Redesigning an antibody Fv against a fungal Arf GTPase activating protein

The target, an Arf GTPase activating protein from Fungi incertae sedis, possibly a single domain of it: MSTRFQRTADKSLNQKHAKILKTCLDRLENKYCADCKKKDPRWASWNLGIFVCITCSGTHRSMGTHISRVKSVDLDTWTPEQVENMVLWGNTKANLYWEANLENKRPPER

The starting antibody Fv: VH: QVQLQESGPGLVAPSQSLSITCTVSGFSLTGKQVNWVRQPPGKGLEWLGMIWGDGGAYYNSALKSRLSISKDNSKSQVFLKMNSLHTDDTARYYCARVTFLVSDYWGQGTTVTVSS VL: DIVLTQSPASLSASVGETVTITCRASGNINNALAWYQQKQGKSPQLLVYYADLLEDGVPSRFSGSGSGTQYSLKINSLQPDDFGSYYCQHFYDDDQTFGGGTKLEIK

Folding the sequences together gives this model.
Amino acid sequence: MSTRFQRTADKSLNQKHAKILKTCLDRLENKYCADCKKKDPRWASWNLGIFVCITCSGTHRSMGTHISRVKSVDLDTWTPEQVENMVLWGNTKANLYWEANLENKRPPER
Amino acid sequence: QVQLQESGPGLVAPSQSLSITCTVSGFSLTGKQVNWVRQPPGKGLEWLGMIWGDGGAYYNSALKSRLSISKDNSKSQVFLKMNSLHTDDTARYYCARVTFLVSDYWGQGTTVTVSS
Amino acid sequence: DIVLTQSPASLSASVGETVTITCRASGNINNALAWYQQKQGKSPQLLVYYADLLEDGVPSRFSGSGSGTQYSLKINSLQPDDFGSYYCQHFYDDDQTFGGGTKLEIK
């Protein structure tokens, strides 16, 4: 149950989050899907800290939420914690970390 | 209420080491980043470094050979150490909480004077 | 290393006036820029982040704008409480440097 103030605050927060996520996507490291390198990814695995294309996001969904938790940058609502994780990671840092952890290494989709 | 408070030695001799403690309350250091910033008297702000939630730290490239930032999550404390002090290191030293890579809450600062 | 150049270094203005402070980056920082206010004898306070997002509790007469290498902070209808120093900071890469500051004084 939400009040008018809560709904207005949620809309304002969502607009701020959208700006922050757009700024992340404008960074060179995030211009290409973390998995297949397709240009201009619009999806994210927010627990892995990577931006991925729609095709690779479907593959991530099939892995289960204990491995990857995907959201659309454009269509989904993000919590501040989820947005901050994308700010702190990004495709380069996340891929280096996950590749270094051999038991958890995700195979490339292509 | 989010609060940060710096505690330092006040006066330190040149060539010695500086240690400052930032004690935080109103938030958990687990998963949060903290910036260190200094301000020489009458001058602007200078970024020193940031410690990440996992304990790793990034440093101002011009100072990094002399800087060490660490923390103790259980004590809610962040530590700044600077070696080989010069009189130019005289400044007010701040710690600040980081959200989305920006400093949203600042301590009141502690003044350190480097003088013989 | 990215260098931020603020202008003007100092500015005198009257209550009720509108002022603009600029911050120029030596390379593209893609809106990874914040503005801070520091009143004399006080700690800095966040005003604007990601170039144009206003921090909660900051009056709407403050606004940020810009892109690429050129950024501005605008203050409409100056109030007595607005006088002090203003700093931009980038967080585009590992070095999160500040601009040199702009001192805003009452005329």

The site is largely helical. The target's Ile20, Pro80, Val83, Val87 and Leu88 offer a hydrophobic surface, alongside polar Thr23 and charged Lys16, Lys19 and Glu84. VL initially covers the stretch from Lys16 to Thr23, while VH mainly covers Pro80 to Leu88.

Binder residues are labelled VH or VL, and all others belong to the target. Numbering runs sequentially along each chain. All structures here are computed models, and the outcomes are predictions rather than measurements.

1. The first step pairs VL Asn31Thr in CDR-L1 with VL Tyr50Asp in CDR-L2. The asparagine rests against Lys19, and the tyrosine against Ile20 and Thr23. At a glance, the pair seems to hurt predicted binding badly. The model finds no reliable placement for the antibody, so there are no new contacts to read. Putting a charge beside hydrophobic Ile20 is a plausible cause, though the changes are not separated. The starting design remains the current lead.

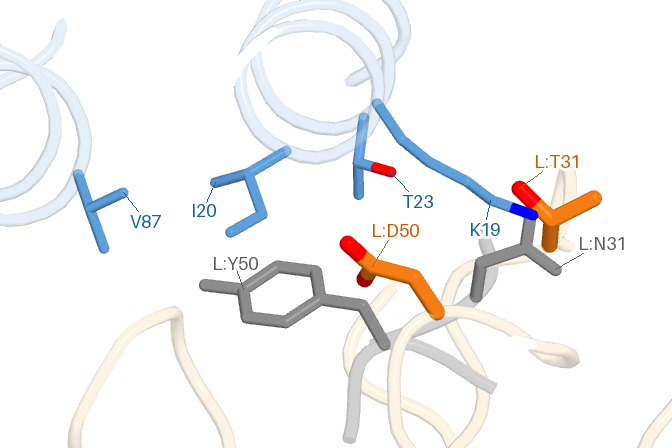
VL Tyr50Asp and VL Asn31Thr, with old side chains in gray, new ones in orange, and target Lys19, Ile20, Thr23 and Val87 in blue. Only one of the repeated predictions is pictured each time, with dashes for its possible hydrogen bonds; the text goes by what most predictions agree on, which may be fewer bonds.

2. VL Ala32Tyr enlarges a CDR-L1 residue that has no consistent contact with the target. With it in place, predicted binding is stronger than for the current lead. The tyrosine lies against Thr23 and Arg27, although VL Asn31 eases away from Lys19. The ring probably spans a gap that a methyl group cannot. The change is kept.

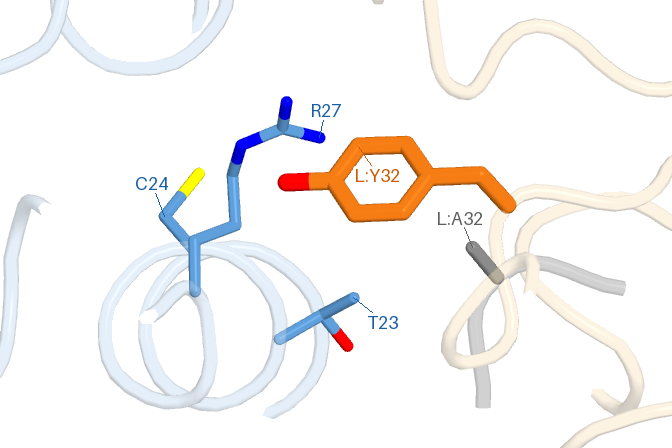
VL Ala32Tyr with target Thr23, Cys24 and Arg27.

3. VL Tyr49Asn alters a framework residue that only grazes Lys16 and Ile20. Were the binder to take it on, the expected result would be a large loss of binding. The asparagine makes no lasting contact, while VL Asp94 gains a hydrogen bond to the Arg110 backbone. These contacts hardly explain the loss; perhaps the ring supports the neighbouring binding loops. The change is dropped.

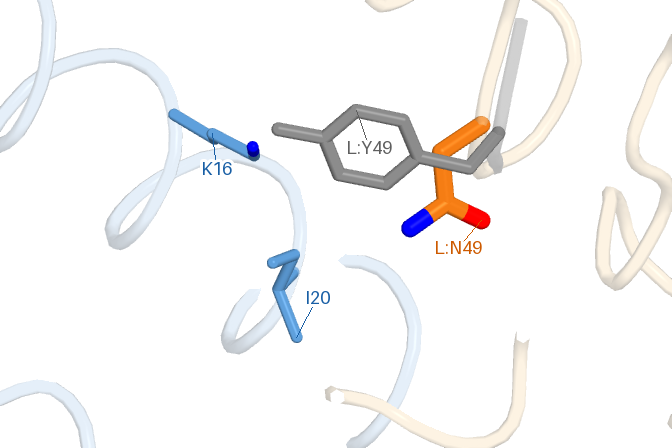
VL Tyr49Asn with target Lys16 and Ile20.

4. VH Trp52Phe and VH Tyr58Glu both fall in CDR-H2, where the tryptophan leans on Leu88 and the tyrosine brushes Lys93. The prediction suggests that the pair hurts binding severely. No dependable model of the complex emerges, leaving the cause, and each change's share in it, unclear. The current lead stands.

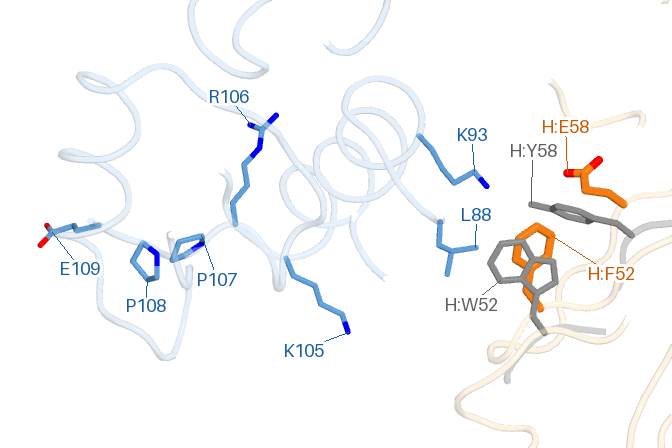
VH Trp52Phe and VH Tyr58Glu with target Leu88, Lys93 and Lys105 through Glu109.

5. VL Tyr32Leu replaces the ring against Thr23 and Arg27, and VL Asp93Gly alters a CDR-L3 residue with no regular contact. With both in place, modelled binding is far weaker than for the current lead. The leucine only skims those two residues, the glycine engages nothing, and VL Tyr92 loses a backbone hydrogen bond to Arg27. Leucine may lack the ring's reach, or glycine may loosen its loop. Neither is kept.

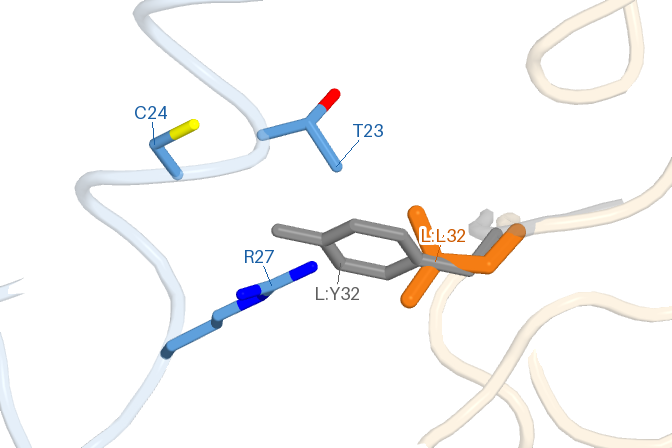
VL Tyr32Leu with target Thr23, Cys24 and Arg27.

6. This step combines VH Trp52Phe, at the Leu88 contact, with VL Asn31Asp, where the asparagine now lightly touches Lys19 and Thr23. Were the binder to adopt both, the predicted result would be improved binding. The phenylalanine meets Leu88 and Arg110. The aspartate settles against Lys19 in a salt bridge, and VL Tyr50 gains a backbone hydrogen bond to that lysine. Charge pairing is a likely contributor, and VH Trp52Phe alone now seems unlikely to explain step 4. Both changes join the current lead.

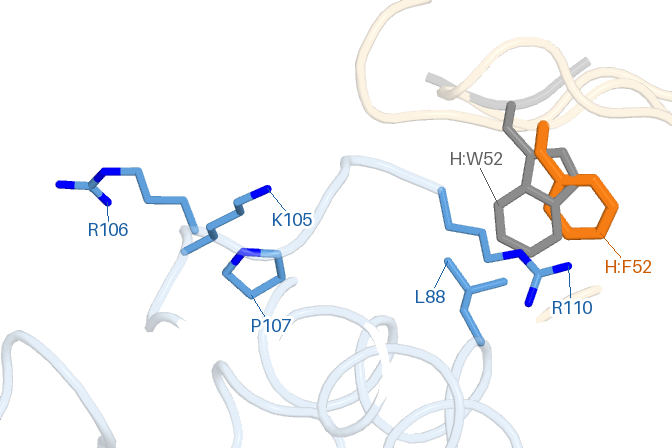
VH Trp52Phe with target Leu88, Lys105, Arg106, Pro107 and Arg110.

7. VL Tyr32Asp changes the contact with Thr23 and Arg27, while VL Leu53Phe changes a CDR-L2 residue nestled among Lys16, Lys19 and Ile20. On a quick reading, the pair seems to hurt computed binding greatly. The antibody cannot be positioned with confidence. Losing the ring gained in step 2 may outweigh any attraction between aspartate and Arg27, and the phenylalanine may crowd the helix. Both are discarded.

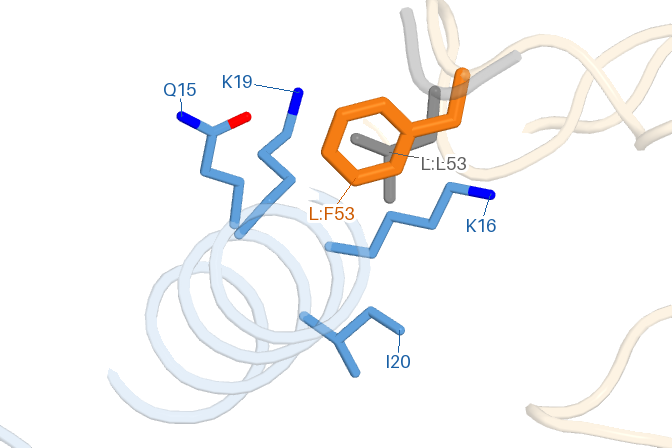
VL Leu53Phe with target Gln15, Lys16, Lys19 and Ile20.

8. VH Leu101Met, in CDR-H3, accompanies VL Tyr50Met. The leucine touches Val87; the tyrosine covers Ile20 and Thr23 and makes the backbone bond to Lys19. With two methionines in place, predicted binding is much weaker than for the current lead. VH Met101 reaches Val87 and Leu88, VL Met50 reaches Ile20, Thr23 and Val87, and VL Asn30 bonds to the Thr23 backbone. However, the backbone bond to Lys19 disappears, as does packing of VH Phe100 against Pro80 and VL Asp31 against Lys19. Flexible side chains may seat the interface less firmly despite touching more residues. The current lead is unchanged.

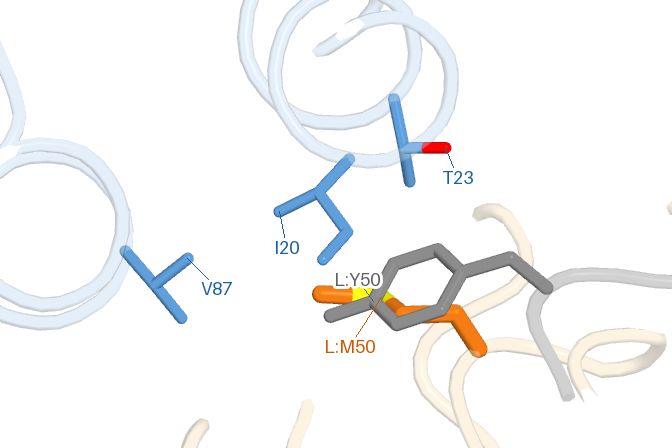
VL Tyr50Met with target Ile20, Thr23 and Val87.

9. VH Asp54Gly removes a CDR-H2 side chain that grazes Glu109 and Arg110, and VL Tyr50Phe removes the hydroxyl from the ring over Ile20 and Thr23. Taking on both would, by prediction, improve binding. The phenylalanine retains the tyrosine's contacts and adds Val87, while the glycine has no stable partner. VL Asp31 sits less closely against Lys19 but keeps its salt bridge. A less polar ring probably suits this hydrophobic patch, and removing an acid near Glu109 may also help. Both are carried forward.

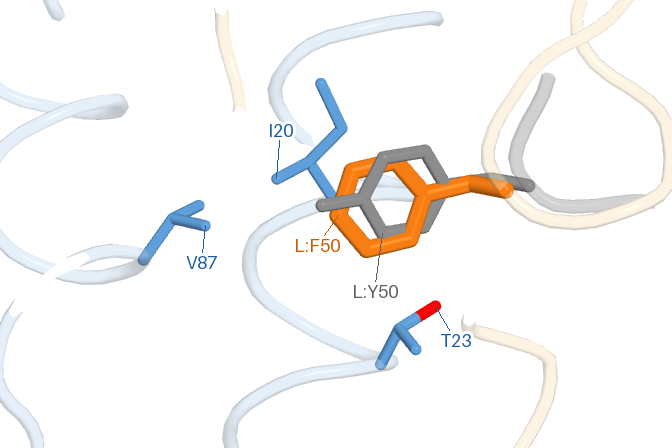
VL Tyr50Phe with target Ile20, Thr23 and Val87.

10. VH Gly54Arg fills that unengaged position, while VH Phe100Asn replaces a CDR-H3 ring set among Ile20, Pro80, Val83 and Glu84. In the model, the pair seems to hurt binding. The arginine meets Trp89 and Glu109 and bonds backbone to backbone with Arg110. The asparagine retains only Glu84, including an existing backbone hydrogen bond. Uncovering the hydrophobic patch likely costs more than the new contacts return. Neither change stays.

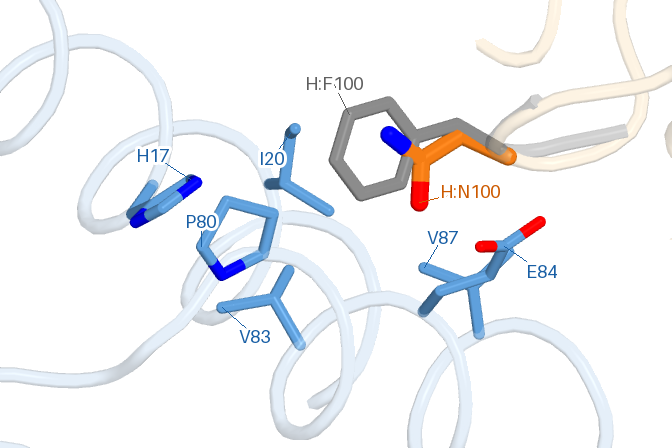
VH Phe100Asn with target Ile20, Pro80, Val83 and Glu84.

11. VH Phe52Trp restores the original residue at the Leu88 contact. With it in place, computed binding is about the same as for the current lead. The tryptophan touches Leu88 and Arg110, while VH Tyr58 loses a hydrogen bond to Lys93. Either ring appears adequate, which points to VL Asn31Asp as the likelier source of the gain in step 6. The phenylalanine stays.

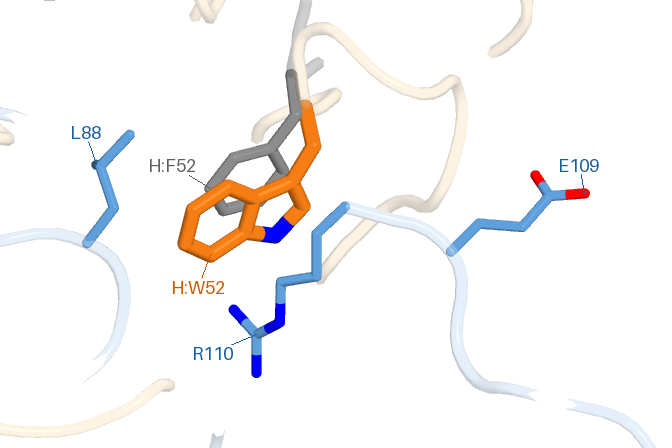
VH Phe52Trp with target Leu88, Glu109 and Arg110.

12. VL Tyr49Asp alters the framework ring that skims Lys16 and Ile20. VL Tyr92Pro alters a CDR-L3 residue that holds Arg27 through packing and a backbone hydrogen bond. Were the binder to accept both, a large loss of binding would be expected. Neither new residue keeps a steady contact. VL Asp93 gains a salt bridge to Lys93, but hydrogen bonds vanish between VH Tyr58 and Lys93, VL Phe50 and Lys19, and VL Leu54 and Lys16. Losing the framework ring may unsettle CDR-L2, consistent with step 3, and proline may distort CDR-L3. Both are dropped.

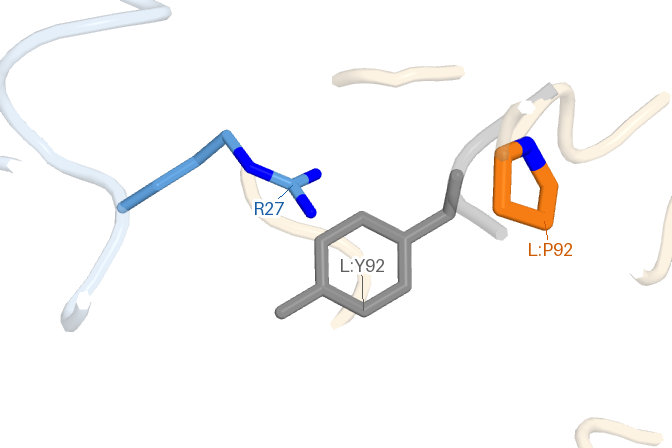
VL Tyr92Pro with target Arg27.

13. VH Gly54Ala adds a methyl group where there is no regular contact, and VH Tyr58Asp replaces the hydrogen bond partner of Lys93. At first sight, the pair seems neutral for predicted binding. The alanine touches Arg110 and their backbones form a hydrogen bond, while the aspartate finds no partner. The effects may cancel, or both may be small. Since an acid is tolerated here, step 4 remains unexplained. The current lead stands.

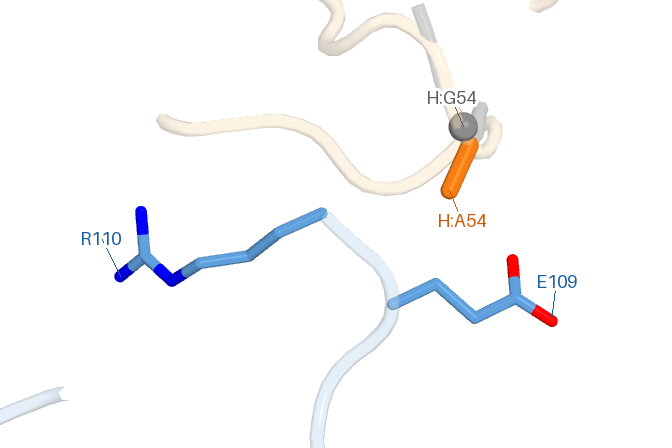
VH Gly54Ala with target Glu109 and Arg110.

14. VH Thr30Asn in CDR-H1 and VH Gly53Tyr in CDR-H2 change residues without persistent contacts. With both in place, modelled binding roughly matches the current lead. The asparagine stays unengaged, while the tyrosine lies against Leu88 and Arg110 and hydrogen bonds to Trp89. These added contacts bring no evident benefit, possibly because the loop pays a price for losing glycine. Neither is adopted.

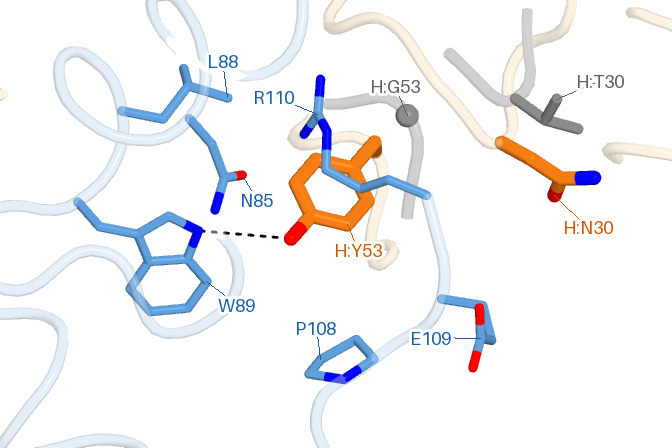
VH Gly53Tyr and VH Thr30Asn with target Asn85, Leu88, Trp89 and Pro108 through Arg110.

15. VH Thr99His changes a CDR-H3 residue that brushes Glu84, and VL Phe50Val replaces the ring over Ile20, Thr23 and Val87. Were the binder to take on both, predicted binding would fall sharply. The histidine only grazes Pro80 and Glu84. The valine keeps the backbone bond and touches Lys19 and Thr23, but loses Ile20 and Val87. It is probably too short to cover the patch, though the histidine may contribute to the loss. Both are set aside.

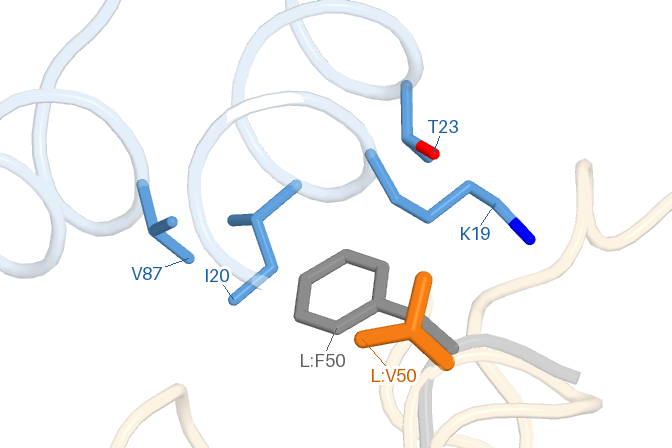
VL Phe50Val with target Lys19, Ile20, Thr23 and Val87.

The best design is the one from step 9, carrying VH Trp52Phe, VH Asp54Gly, VL Asn31Asp, VL Ala32Tyr and VL Tyr50Phe. Its interface is modelled with confidence, and it is predicted to bind far better than the starting design.

Its sequence: VH: QVQLQESGPGLVAPSQSLSITCTVSGFSLTGKQVNWVRQPPGKGLEWLGMIFGGGGAYYNSALKSRLSISKDNSKSQVFLKMNSLHTDDTARYYCARVTFLVSDYWGQGTTVTVSS VL: DIVLTQSPASLSASVGETVTITCRASGNINDYLAWYQQKQGKSPQLLVYFADLLEDGVPSRFSGSGSGTQYSLKINSLQPDDFGSYYCQHFYDDDQTFGGGTKLEIK

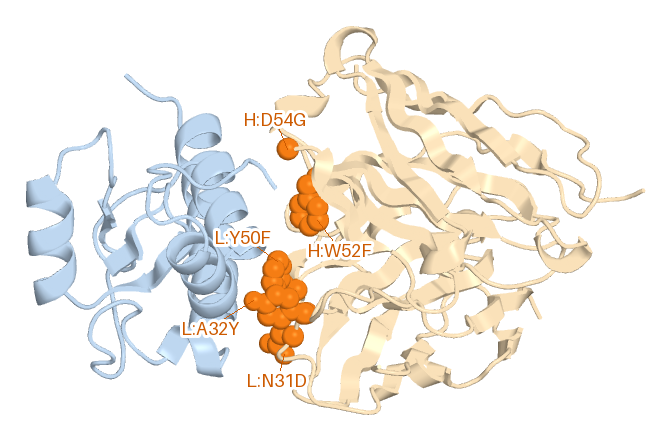
The final complex, with the target in pale blue, the binder in pale orange, and side chains that differ from the start as orange spheres.

Against this target, the predictions favor aromatic rings over the helical surface: VH Phe100 among Ile20, Pro80 and Val83, VL Phe50 across Ile20, Thr23 and Val87, and VL Tyr32 against Thr23 and Arg27. They also favor keeping framework VL Tyr49 despite its faint contacts. Single changes support VL Tyr32 and VL Tyr49, whereas the evidence for the other two comes from pairs. VH Leu101, VL Leu53 and VL Tyr92 add packing, and either phenylalanine or tryptophan serves at VH position 52.

Around this core, the favored design meets the target's charges with opposite ones: VL Asp31 and VL Asp52 at Lys19, VL Asp56 at Lys16, VL Asp94 at Lys93, and VH Lys32 at Glu84. The predictions argue against trading the central rings for small, flexible or charged side chains, and show no net reward for extra contacts from VH positions 53 and 54 toward Arg110.